User: The target is a DUF721 domain-containing protein from Legionellales, possibly just one domain of it.

Target sequence: MDLMQTTYNKKTRATKLDPTPINQLINQGSLRTLLEKANDIHLLNQILITYLPDALKTFYQVANLRDGVLIIHTGTATHATLLRYHIPQLLQTIQKKYAKKSITEIKTCIKL

Starting nanobody, numbered sequentially: EVQLVESGGGLVQAGGSLRLSCVASGITSDDYPMAWYRQPPGNERDWVATIIDENTFYADSVKGRFTVSRDNAKNTLYLQMNSLEPEDTATYYCWDIYNDIWGQGTLVTVSS

Computed backbone of the complex, before any changes:
Amino acid sequence: MDLMQTTYNKKTRATKLDPTPINQLINQGSLRTLLEKANDIHLLNQILITYLPDALKTFYQVANLRDGVLIIHTGTATHATLLRYHIPQLLQTIQKKYAKKSITEIKTCIKL
Amino acid sequence: EVQLVESGGGLVQAGGSLRLSCVASGITSDDYPMAWYRQPPGNERDWVATIIDENTFYADSVKGRFTVSRDNAKNTLYLQMNSLEPEDTATYYCWDIYNDIWGQGTLVTVSS
């Protein structure tokens, strides 16, 4: 669950701080979009863990959601093939539990 | 229209306990994901806990100390917070993930 913990670890002194411009950046959407994407990925990982069979839960991680495509990383071609058999039902379940954005496809990527 | 109202925040000494409530009104479902987030003063909103069906997930920083639960008869999400630390000081928000609706937040201050 390490991806579900927000980054606590590193304090970096910003070279310039202004509380008002930070609020403006959030309202302007670029920082807001990044924060929303991080929340979406976090939730989608929790949904994945909830609905995969127990034997498979530890081998996959949602890495990205882009243009309706959910990208799931795994460590081996075997696990990628195993996930493929579950994709039709998993996609249907995700669509029922996550209506915020349309997800039309799940792809697997092997990350060494 | 779904509306969320958090309550139960306040000032508590380190080592103490609080129970937060999030009352939902409008159309809700006991099957939809809900979550608690917190925003420490001057910091980003951080994930705390999620409940999906009967499965619960926790940030590492609160695991073993916080418990998320829900009472569907009352349309209420709870966060039981034990062994509170000053680092738990934040505004706590509930999130109805399916409807993408946030509450207004309840402030928790943990004094040393």

Structures and binding outcomes here are all predictions, not measurements. What does the nanobody mutation pair Asp31Gln/Asn55Tyr do?

Advisor: Asp31 in CDR1 makes a backbone hydrogen bond to target Lys97, and Asn55 in CDR2 grazes target Thr50. The mutant is predicted to bind much worse. It has no reliable pose to explain why, and neither mutation can be singled out.

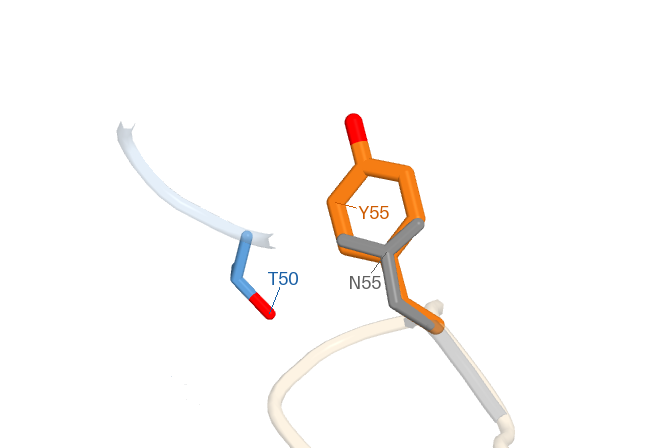
Asn55Tyr overlaid on the parent pose near target Thr50, with the old side chain gray, the new orange and target residues blue. Each close-up shows one of several predicted models, with close polar atoms joined by dashes; the discussion ignores those that don't recur across predictions.

User: What about Tyr98Ser in CDR3, where the tyrosine rests against target Ala99?

Advisor: This is predicted to strengthen binding. Serine hydrogen-bonds to the backbone of target Lys97, although binder Asp53 loses its salt bridge to that lysine. A small polar side chain may suit this stretch of backbone better than a ring. The mutant becomes the parent sequence.

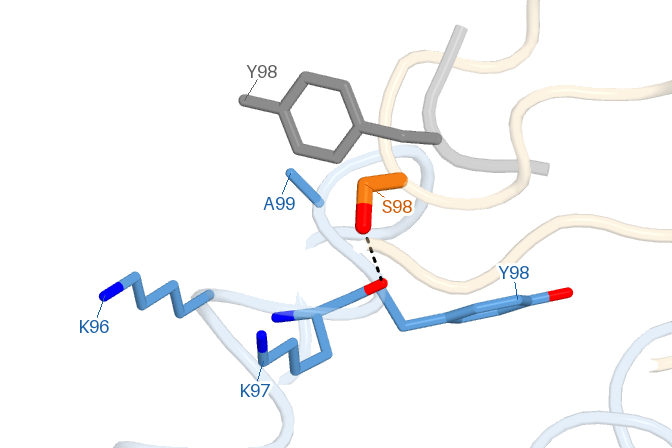
Tyr98Ser beside target Lys96, Lys97, Tyr98 and Ala99.

User: In CDR2, Thr50 touches and hydrogen-bonds to target Gln46. How does Thr50Ile fare?

Advisor: Predicted binding is far weaker, and the model cannot place the nanobody with confidence. Isoleucine is larger and lacks the hydroxyl, so it probably denies the glutamine a polar partner.

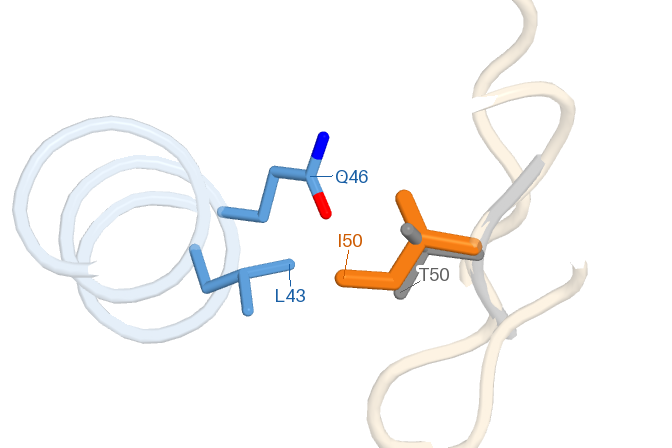
Thr50Ile overlaid on the parent pose near target Leu43 and Gln46.

User: And Ile52Tyr? That CDR2 isoleucine nestles among target Gln46, Ile47, Thr50 and Tyr51.

Advisor: The mutant is predicted to bind much worse. No dependable pose emerges, but a tyrosine ring is plausibly too bulky for this spot on the helix.

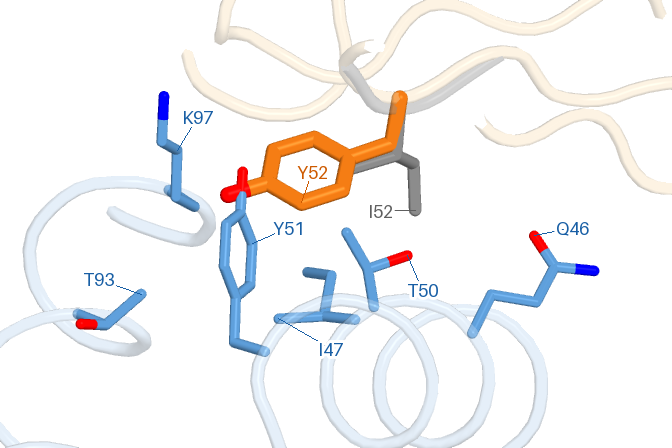
Ile52Tyr overlaid on the parent pose among target Gln46, Ile47, Thr50, Tyr51 and Lys97.

User: Ile97 in CDR3 lies against target Leu43 and Tyr98. What happens with Ile97Leu?

Advisor: It is predicted to strengthen binding greatly. Leucine keeps both contacts and adds a backbone-to-backbone hydrogen bond with target Ala99, while binder Ser98 gains one with target Lys97. Moving the branch point away from the main chain may let CDR3 settle against the target's backbone. This is now the parent sequence.

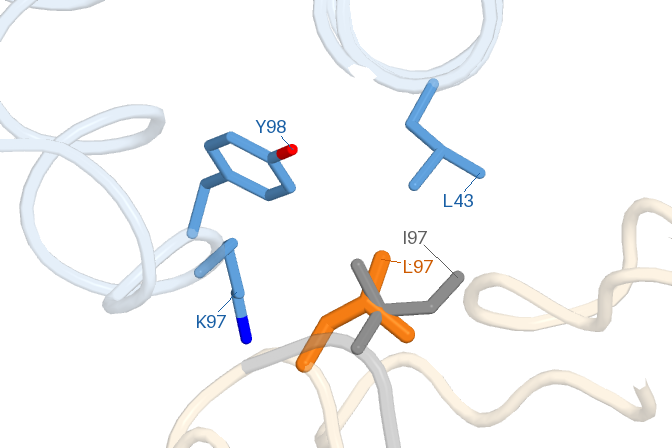
Ile97Leu with target Leu43, Lys97 and Tyr98.

User: What about Phe57Glu/Leu97Gln? Phe57 in CDR2 contacts target Gln46 and Ile49, and Leu97 has the contacts just described.

Advisor: Together they are predicted to weaken binding severely, leaving no trustworthy pose. Both replace hydrophobic packing groups with polar ones, so either or both could be responsible.

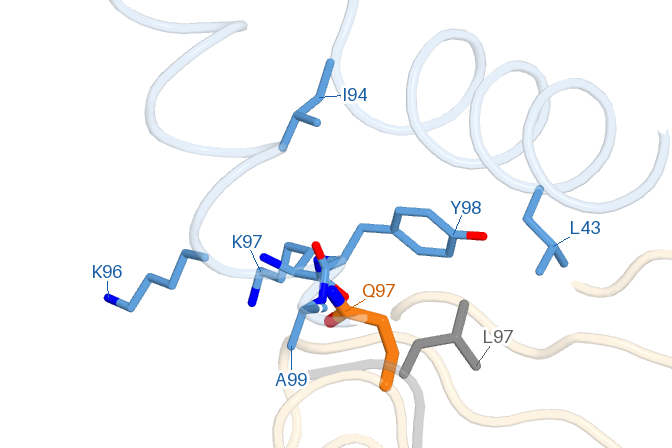
Leu97Gln overlaid on the parent pose near target Leu43, Tyr98 and Ala99.

User: Asp53 in CDR2 touches target Thr50 and hydrogen-bonds to target Tyr51. What does Asp53Gly do?

Advisor: The nanobody is predicted to bind far worse, and its placement becomes uncertain. Glycine removes the carboxylate, a likely anchor to the tyrosine, and may also loosen the loop.

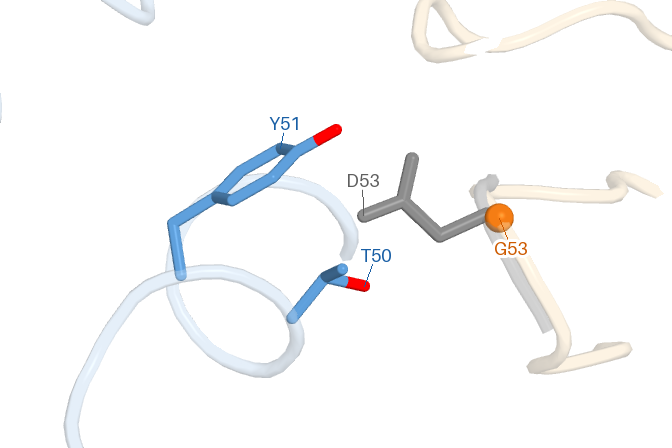
Asp53Gly overlaid on the parent pose near target Thr50 and Tyr51.

User: How about Tyr32Trp/Pro33Thr in CDR1? Tyr32 has no lasting target contact, while Pro33 leans on target Lys97.

Advisor: This mutant is predicted to bind better. Trp32 also makes no steady contact, and Thr33 still meets the lysine. Binder Asp53 regains its salt bridge to that lysine while losing contact with target Thr50. The bridge may help, but the gain cannot be assigned to one mutation. Both enter the parent sequence.

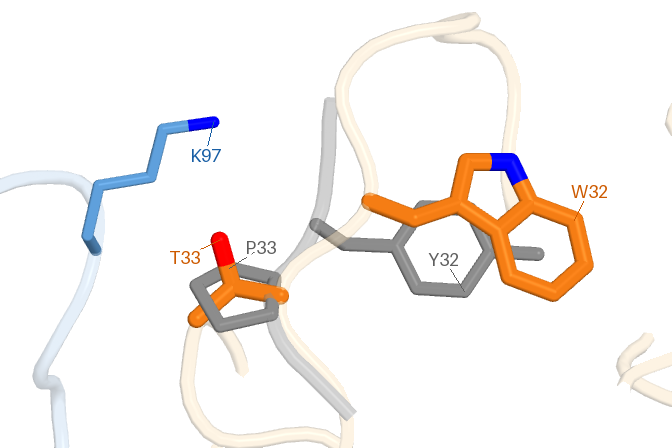
Tyr32Trp/Pro33Thr near target Lys97.

User: Asp100 in CDR3 sits against target Ala99 and Lys100. What is the effect of Asp100Tyr?

Advisor: It is predicted to weaken binding sharply. Tyrosine hydrogen-bonds to target Asp40 and Lys101, but the pose shifts and binder Thr33, Asn55 and Trp95 each lose a contact. The new bonds seem not to repay that disturbance.

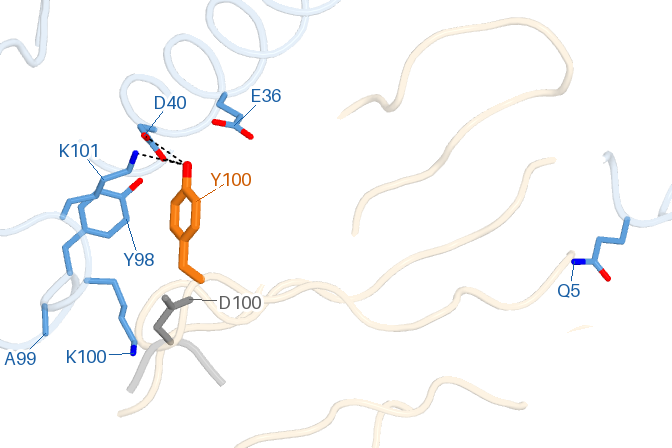
Asp100Tyr with target Asp40, Ala99, Lys100 and Lys101.

User: And Asp100Glu, which keeps the charge beside those same two target residues?

Advisor: It too is predicted to bind much worse. Glutamate forms a salt bridge with target Lys101 but approaches the like charge of target Asp40. The pose moves, and binder Leu97 loses its backbone bond to target Ala99. Since uncharged tyrosine also fares badly, length may matter beyond any repulsion.

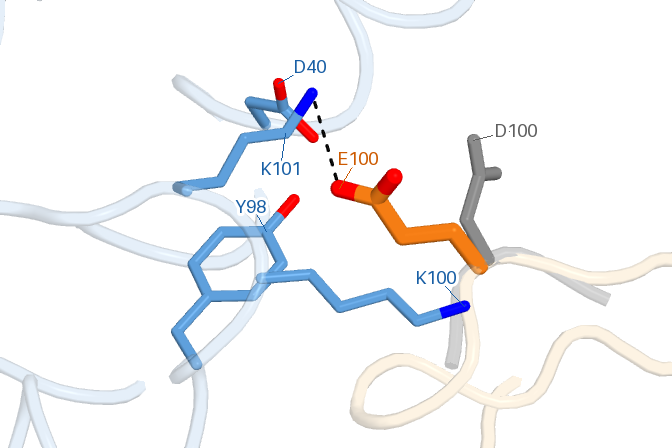
Asp100Glu near target Asp40, Lys100 and Lys101, with the parent overlaid on the new pose.

User: Asn99 in CDR3 only brushes target Ala99. What does Asn99Ala change?

Advisor: Predicted binding stays about the same. Alanine makes equally faint contact, suggesting that the amide contributes little. Elsewhere, binder Asp31 gains a salt bridge to target Lys96, and binder Thr33 parts from target Lys97. The parent sequence is kept.

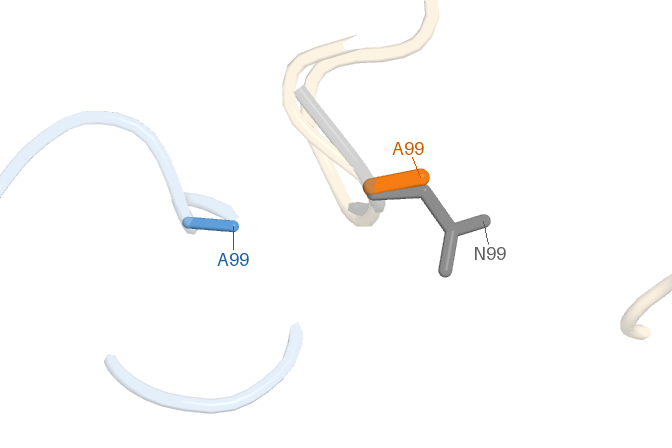
Asn99Ala beside target Ala99.

User: What about Leu97Phe, given leucine's contacts with target Leu43 and Tyr98 and its backbone bond to target Ala99?

Advisor: The mutant is predicted to bind worse. The ring additionally reaches target Asp40, Leu44 and Ile47, but the backbone bond disappears, the pose shifts, and binder Ile52 leaves target Tyr51. The extra bulk appears to displace the nanobody.

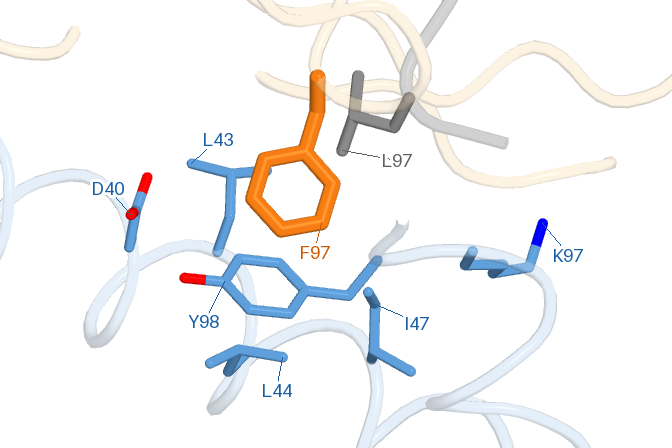
Leu97Phe among target Asp40, Leu43, Leu44, Ile47 and Tyr98.

User: Asp53 now bonds with both Tyr51 and Lys97 on the target. How does Asp53Phe do?

Advisor: A large loss of binding is predicted, with no convincing pose. Phenylalanine can make neither the hydrogen bond nor the salt bridge. Alongside the glycine result, this suggests the polar group is what counts.

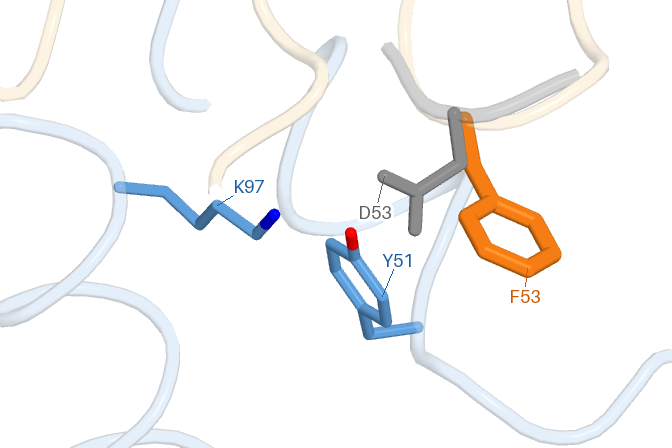
Asp53Phe overlaid on the parent pose near target Tyr51 and Lys97.

User: And Phe57Leu/Asp100Gln? Phe57 rests on target Gln46, and Asp100 on target Ala99 and Lys100.

Advisor: The pair is predicted to weaken binding greatly. Leu57 only skims target Gln46 and Thr50, while Gln100 hydrogen-bonds to target Asp40 in a shifted pose. That echoes the other longer residues at position 100, though losing the ring at 57 may also contribute.

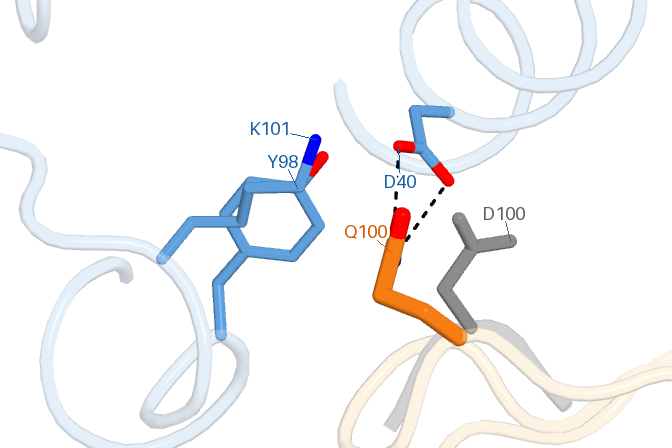
Asp100Gln near target Asp40, Tyr98 and Lys101, with the parent overlaid on the new pose.

User: What happens with Asn99Arg, at that light contact with target Ala99?

Advisor: Binding is predicted to be essentially unchanged, so the parent sequence stays. Arginine hardly meets the alanine either, although the pose shifts and binder Ser98 loses a hydrogen bond to the backbone of target Lys96. This side chain seems to lie largely outside the interface.

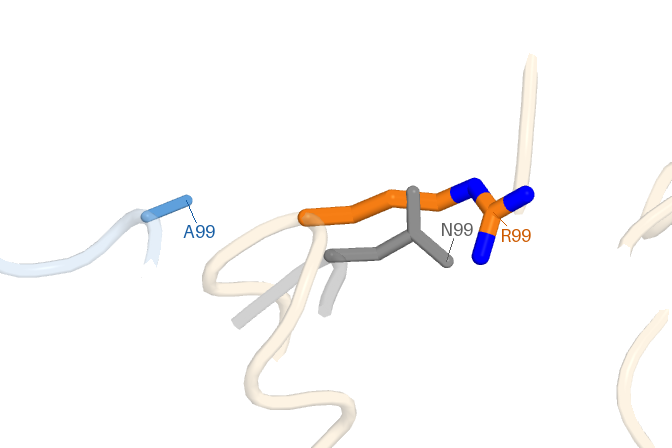
Asn99Arg beside target Ala99.

User: What does Leu97Glu do, replacing the leucine that meets target Leu43, Tyr98 and Ala99?

Advisor: It is predicted to bind far worse. Glutamate still touches target Leu43 and Tyr98 and hydrogen-bonds to the backbone of target Ala99 and Lys100. However, the pose shifts, and binder Tyr37 loses its hydrogen bond to target Asn39. Placing a charge against hydrophobic side chains probably costs more than the new bonds return.

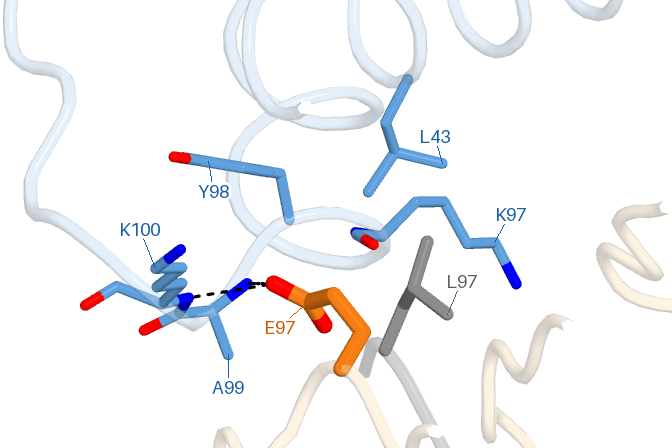
Leu97Glu with target Leu43, Tyr98, Ala99 and Lys100.

User: Which design is best overall?

Advisor: The Tyr32Trp/Pro33Thr/Ile97Leu/Tyr98Ser mutant, which has a confidently modelled interface and is predicted to bind much better than the starting nanobody.

Final sequence: EVQLVESGGGLVQAGGSLRLSCVASGITSDDWTMAWYRQPPGNERDWVATIIDENTFYADSVKGRFTVSRDNAKNTLYLQMNSLEPEDTATYYCWDLSNDIWGQGTLVTVSS

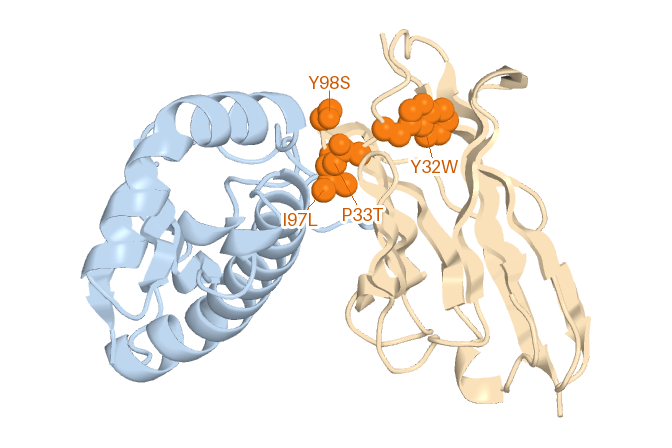
The final complex, with the target pale blue, the nanobody pale orange and the mutated side chains as orange spheres.

User: What does this target want from a binder?

Advisor: The predictions favor close fit to two regions. Along the target helix from Asn39 to Tyr51, they favor binder Thr50 as a polar partner for Gln46, a compact hydrophobic Ile52, and Asp53 linking target Tyr51 and Lys97. Binder Tyr37, Trp47, Phe57 and Trp95 add aromatic contacts, though none is tested alone.

Along target Lys96 to Lys100, they favor a CDR3 that hydrogen-bonds to the backbone, with leucine at 97 against target Leu43 and Tyr98, a small polar serine at 98, and a short aspartate at 100. Binder position 99 tolerates both alanine and arginine.

They argue against removing the polar groups at binder positions 50 and 53, putting rings at 52 or 97, introducing a negative charge at 97, or lengthening residue 100. Extra contacts that come with a displaced pose bring no predicted gain here.